# Mutating a nanobody against UPF0102 protein GCM10010885_00530

The target, UPF0102 protein GCM10010885_00530 from Bacillota: MRANRTDIGRLGEQFAAEYVERCLGWRVVARNWRTRRGELDLVALDGETLVMVEVRTRQTDRYGTPEESVDARKVNRLLRVARQFVAQTPGFAAAEVRFDLIAVDVADGMVGQFRHVRRITDDVAW

The starting nanobody, numbered sequentially rather than by an antibody scheme: DVQLQASGGGSVQAGGSLRLSCVASQNTESFAIIGWYRQVPGSQRERVALIALDTTYYAGSVEGRFTISRDNAKNSIYLQMNNLKPEDSAVYYCRAEYGRSYWGQGTQVTVSS

Every structure here, and every gain, loss or tie, was computed rather than measured.

## 1. Position 50 in CDR2

The first variant tried L to P at position 50, and predicted binding dropped sharply. Leucine had rested against the target's M110 and G112, whereas proline made no lasting contact. The binder's I33 and T55 also lost packing, so proline may have disturbed the surrounding backbone. The starting design remained the incumbent.

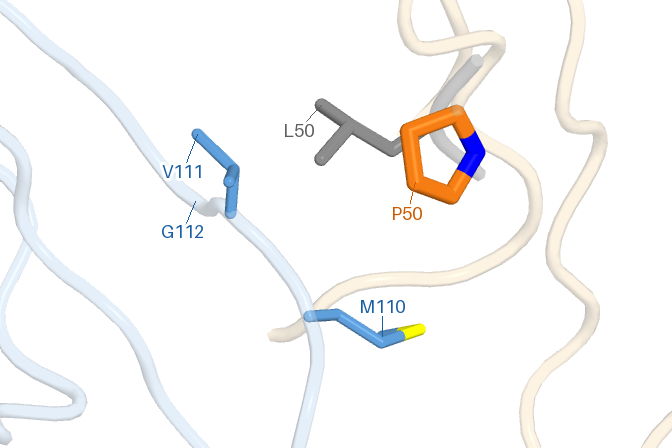
L to P at position 50 near target M110, V111 and G112, with the old side chain gray, the new one orange and target residues blue. Each close-up shows one of several predicted models, with close polar atoms joined by dashes; only those that persist from model to model count as bonds in the text.

## 2. Position 53 in CDR2

Under L to F at position 53, modelled binding improved. Leucine had reached only the target's F15, but phenylalanine also lay against E18, Y19, R22 and C23. The broad ring probably covered this helical surface better, although contacts shifted elsewhere too. This variant became the incumbent.

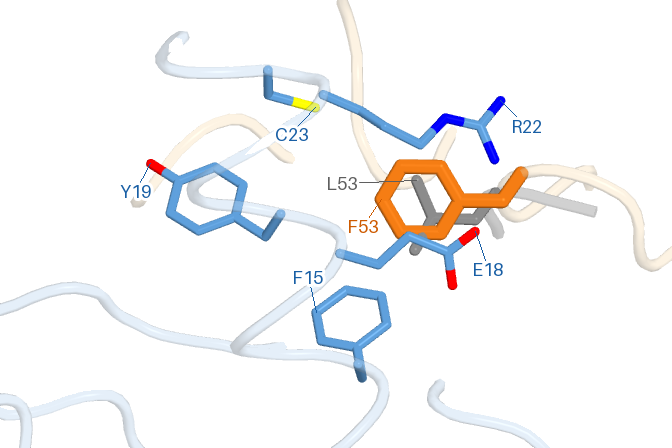
L to F at position 53 beside target F15, E18, Y19, R22 and C23.

## 3. Position 57 in CDR2

With Y to W at position 57 in place, predicted binding stayed level. Either ring leaned on the target's M110, and an added contact between binder A52 and that methionine brought no evident benefit. Tyrosine was kept.

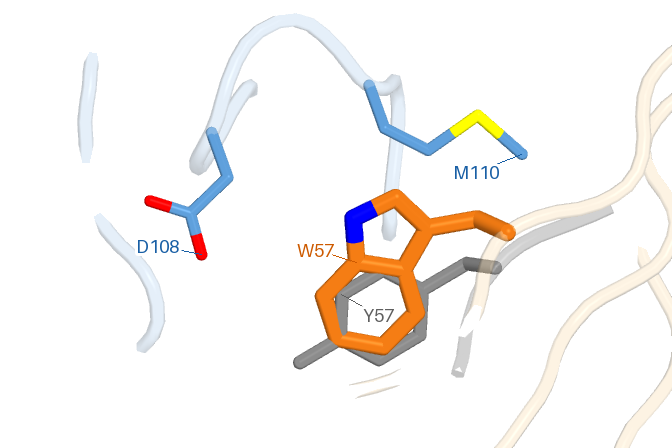
Y to W at position 57 near target D108 and M110.

## 4. Position 97 in CDR3

Judged against the incumbent, the variant with E to N at position 97 had a firmer computed hold. Glutamate had packed against the target's Q113 and F114. Asparagine kept the F114 contact and hydrogen-bonded to that residue's backbone, while binder I33 regained contact with Q113 and F114. A short, neutral amide seemed well matched to this strand, and the mutation was carried forward.

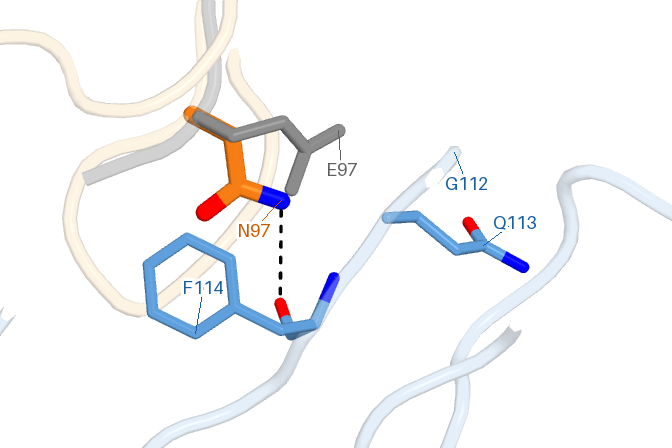
E to N at position 97 beside target G112, Q113 and F114.

## 5. Position 53 in CDR2

For F to Y at position 53, the prediction was a large loss. Phenylalanine had sat against the target's helix, but the variant could not be placed reliably. Tyrosine adds only a hydroxyl, which may have lacked room or a hydrogen-bond partner. Phenylalanine stayed.

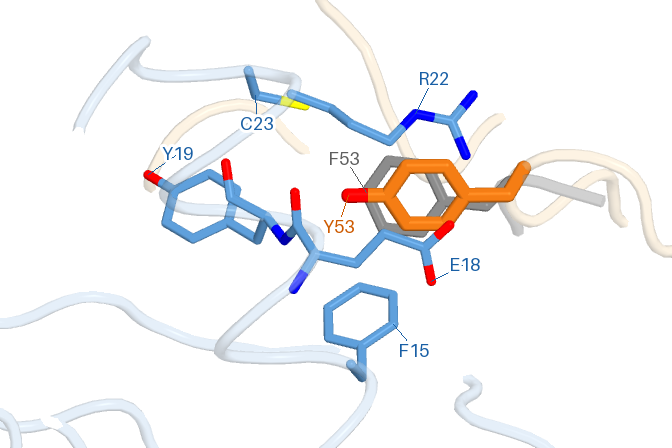
F to Y at position 53, overlaid on the incumbent's pose, with target F15, E18, Y19, R22 and C23.

## 6. Position 33 in CDR1

The next variant tried I to Q at position 33, and modelled binding held steady. Isoleucine had touched the target's F15, V111, Q113 and F114. Glutamine still met both phenylalanines and hydrogen-bonded to the V111 backbone, but binder R95 lost its bond to target Q113. These changes may have cancelled out, and isoleucine was retained.

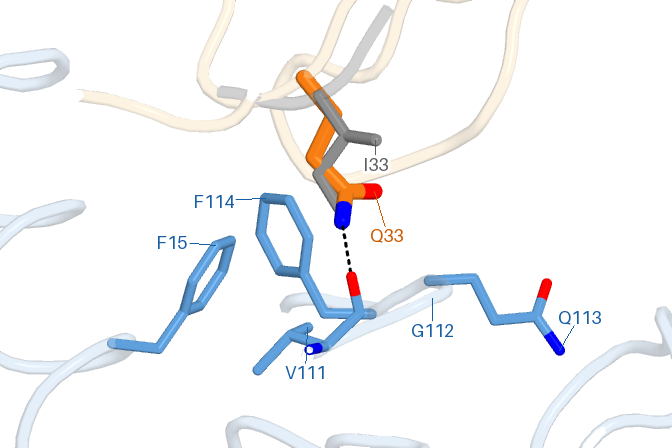
I to Q at position 33 near target F15 and V111 through F114.

## 7. Position 32 in CDR1

Under A to I at position 32, predicted binding was severely impaired. Alanine had touched only the target's F114, while isoleucine also reached F15, Y19 and C23. The extra contacts do not explain the loss, though a branched side chain may have crowded the site. Alanine stayed.

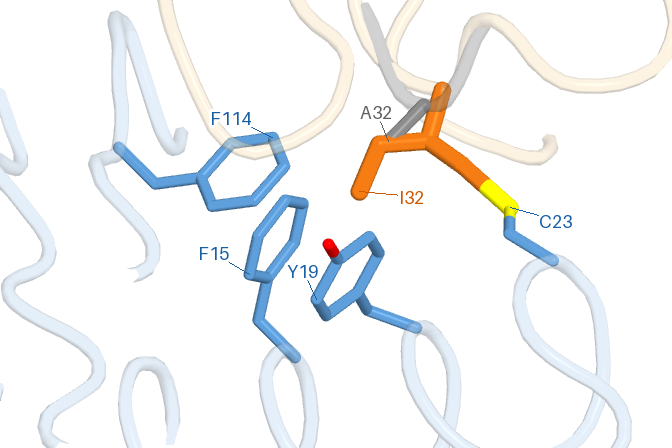
A to I at position 32 among target F15, Y19, C23 and F114.

## 8. Position 54 in CDR2

With D to S at position 54, computed binding stayed level. Aspartate had formed a salt bridge with the target's R22 while sitting near the like-charged E18, and serine engaged neither. Losing an attraction and a repulsion together plausibly left the balance unchanged. The incumbent stood.

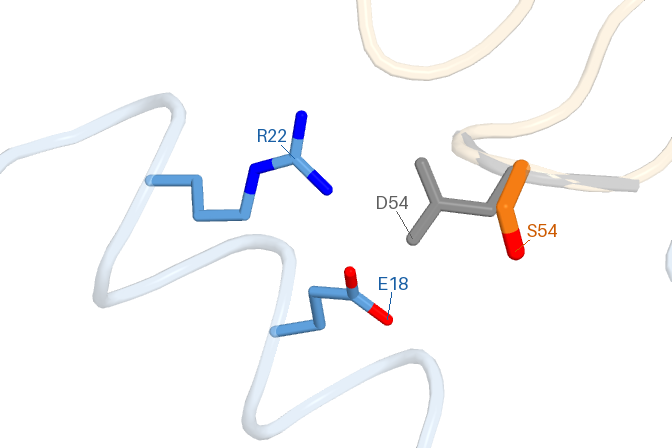
D to S at position 54 near target E18 and R22.

## 9. Position 30 in CDR1

The variant with S to A at position 30 had a predicted hold neither firmer nor looser than the incumbent's. Both residues only grazed the target's C23, so the hydroxyl apparently contributed little. Serine was kept.

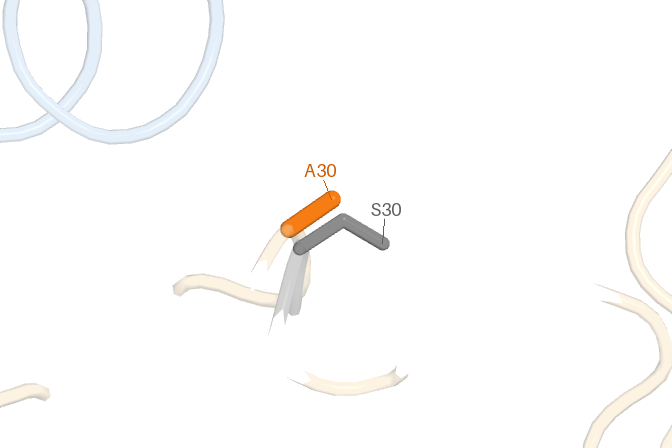
S to A at position 30, with no target residue close enough to draw.

## 10. Position 33 in CDR1

For I to N at position 33, the computed result was a heavy loss. No dependable pose emerged to replace isoleucine's packing on the target's F15 and nearby strand. Since glutamine had been tolerated, polarity alone was an unlikely cause; asparagine may have been too short to pack and bond in the same way. The mutation was dropped.

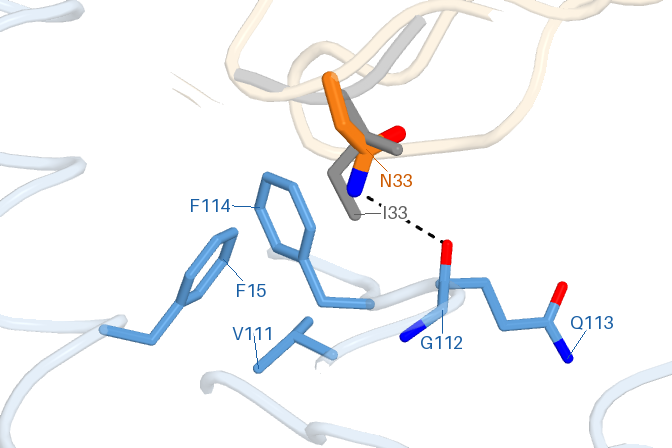
I to N at position 33 near target F15 and V111 through F114.

## 11. Position 53 in CDR2

This variant tried F to Q at position 53, and predicted binding fell steeply. The ring's helix contacts gave way to an uncertain pose. Together with the leucine and tyrosine results, this suggested a site that prefers a wholly nonpolar side chain. Phenylalanine remained.

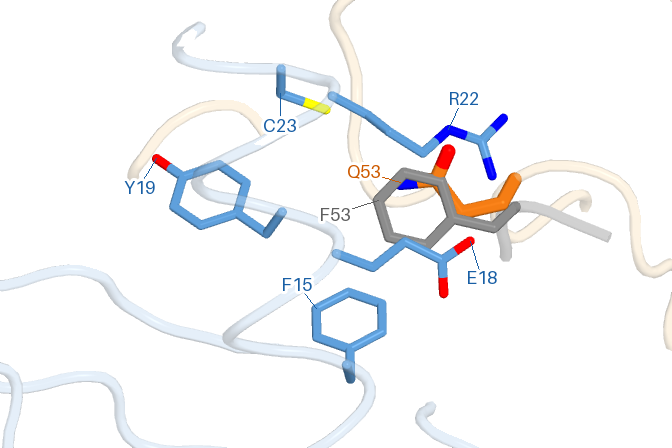
F to Q at position 53, overlaid on the incumbent's pose, with target F15, E18, Y19, R22 and C23.

## 12. Position 33 in CDR1

Under I to Y at position 33, modelled binding was badly impaired, and the variant had no trustworthy placement. A rigid ring was probably too bulky for the space by target F15 and F114 that isoleucine and glutamine had occupied. Isoleucine stayed.

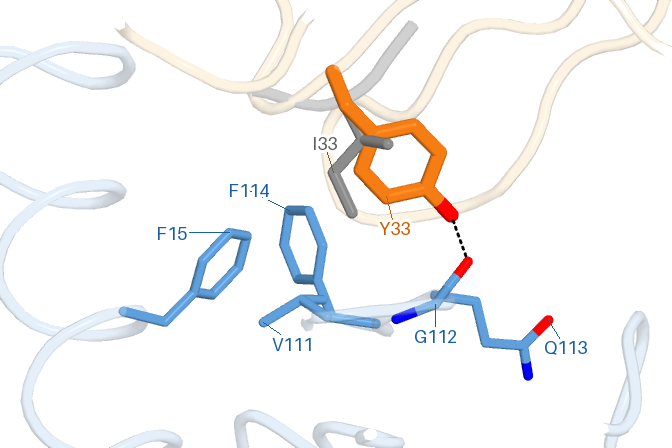
I to Y at position 33 near target F15 and V111 through F114.

## 13. Position 97 in CDR3

With N to V at position 97, predicted binding fell markedly. Valine still touched the target's F114, but its side chain could not make asparagine's hydrogen bond to the backbone. Glutamate had also lacked that bond, so valine's branching or nonpolar character may have added to the cost. Asparagine was kept.

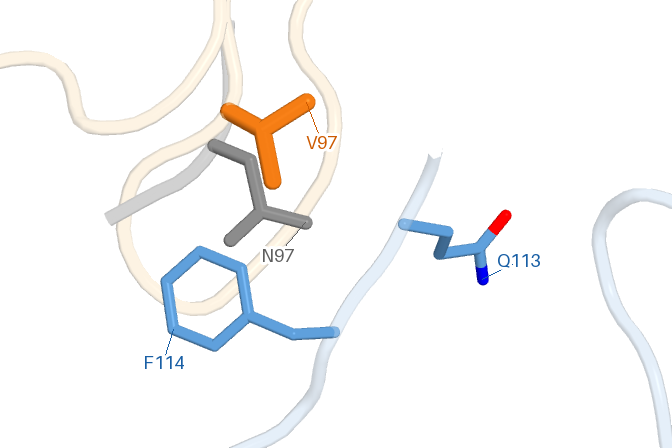
N to V at position 97 beside target Q113 and F114.

## 14. Position 97 in CDR3

The variant with N to L at position 97 had a far looser computed hold than the incumbent, and no reliable pose. Leucine is close to asparagine in shape but offers the target's F114 backbone no polar partner, which pointed to chemistry more than size. The incumbent was unchanged.

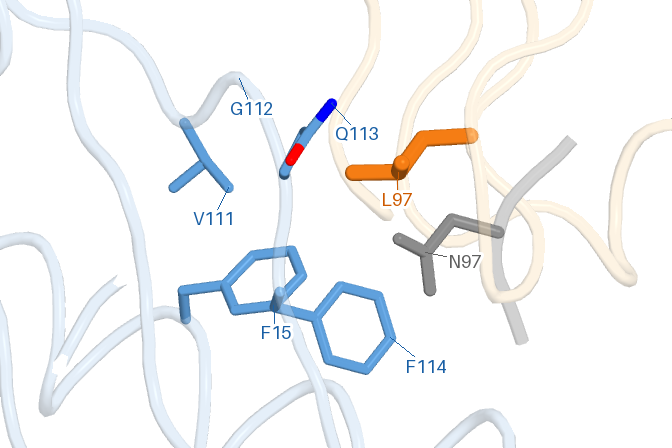
N to L at position 97 near target F15 and V111 through F114.

## 15. Position 97 in CDR3

For N to F at position 97, the prediction was a major loss, with the pose unresolved. Phenylalanine removed the amide that had bonded to target F114 and added bulk. Like valine and leucine, it seemed poorly suited to lie beside polar backbone atoms. Asparagine remained.

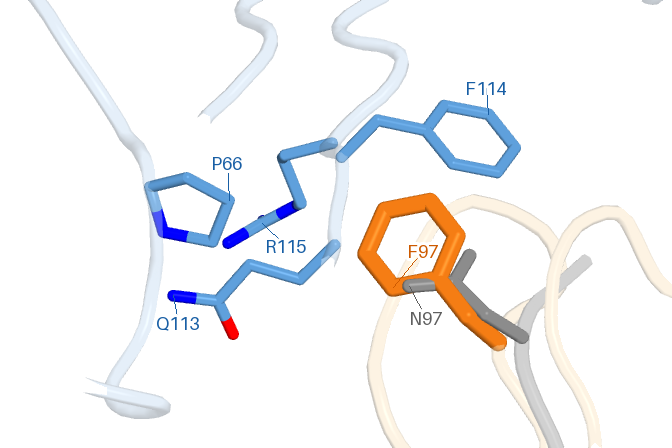
N to F at position 97, overlaid on the incumbent's pose, with target P66, Q113, F114 and R115.

## 16. Position 98 in CDR3

This variant tried Y to T at position 98, and predicted binding rose. Tyrosine had packed against the target's C23 and L24. Threonine gave up those contacts, and its backbone hydrogen-bonded to target Y19. The smaller side chain may have let the loop settle into that arrangement. This variant became the incumbent.

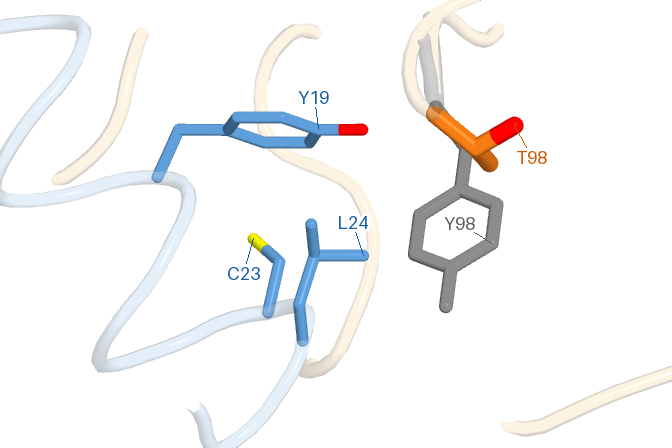
Y to T at position 98 near target Y19, C23 and L24.

## What the target wants from a binder

The best design combined L to F at position 53, E to N at position 97 and Y to T at position 98. Its predicted binding was far better than the starting design's, and its interface was modelled with confidence.

Its sequence: DVQLQASGGGSVQAGGSLRLSCVASQNTESFAIIGWYRQVPGSQRERVALIAFDTTYYAGSVEGRFTISRDNAKNSIYLQMNNLKPEDSAVYYCRANTGRSYWGQGTQVTVSS

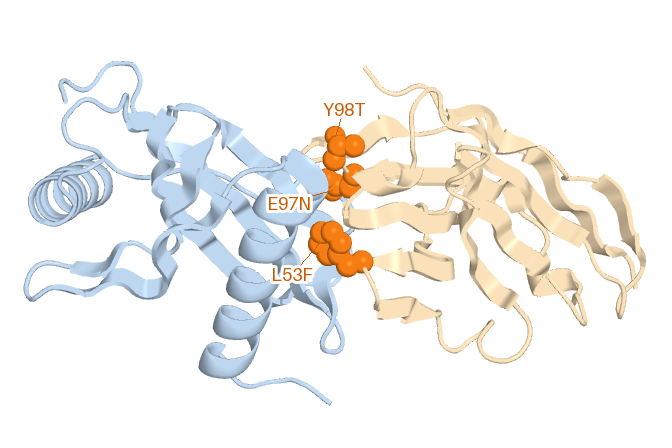
The final complex, with the target pale blue, the binder pale orange and the side chains changed from the start as orange spheres.

The predictions favor a binder that spans the target's helix from F15 to C23 and the strand residues from M110 to H116. Against the helix, they favor phenylalanine at binder position 53. Toward F114, they favor a small residue at 32, isoleucine or glutamine at 33, and asparagine at 97 to meet the backbone. At 98, threonine was preferred to tyrosine, with the binder's backbone bonding to target Y19.

Binder L50, T55 and Y57 covered target M110, R95 bonded to target Q113, and G99 paired backbones with target H116. Framework residues Y37 and R47 rested on target Y63. Of these binder positions, only 50 and 57 were varied.

The predictions disfavor proline at 50, isoleucine at 32, asparagine or tyrosine at 33, polar groups at 53 and hydrophobic side chains at 97. Positions 30, 54 and 57 each tolerated the one substitution tried. Throughout, a side chain's fit and polarity appeared to matter more than how much of the target it touched.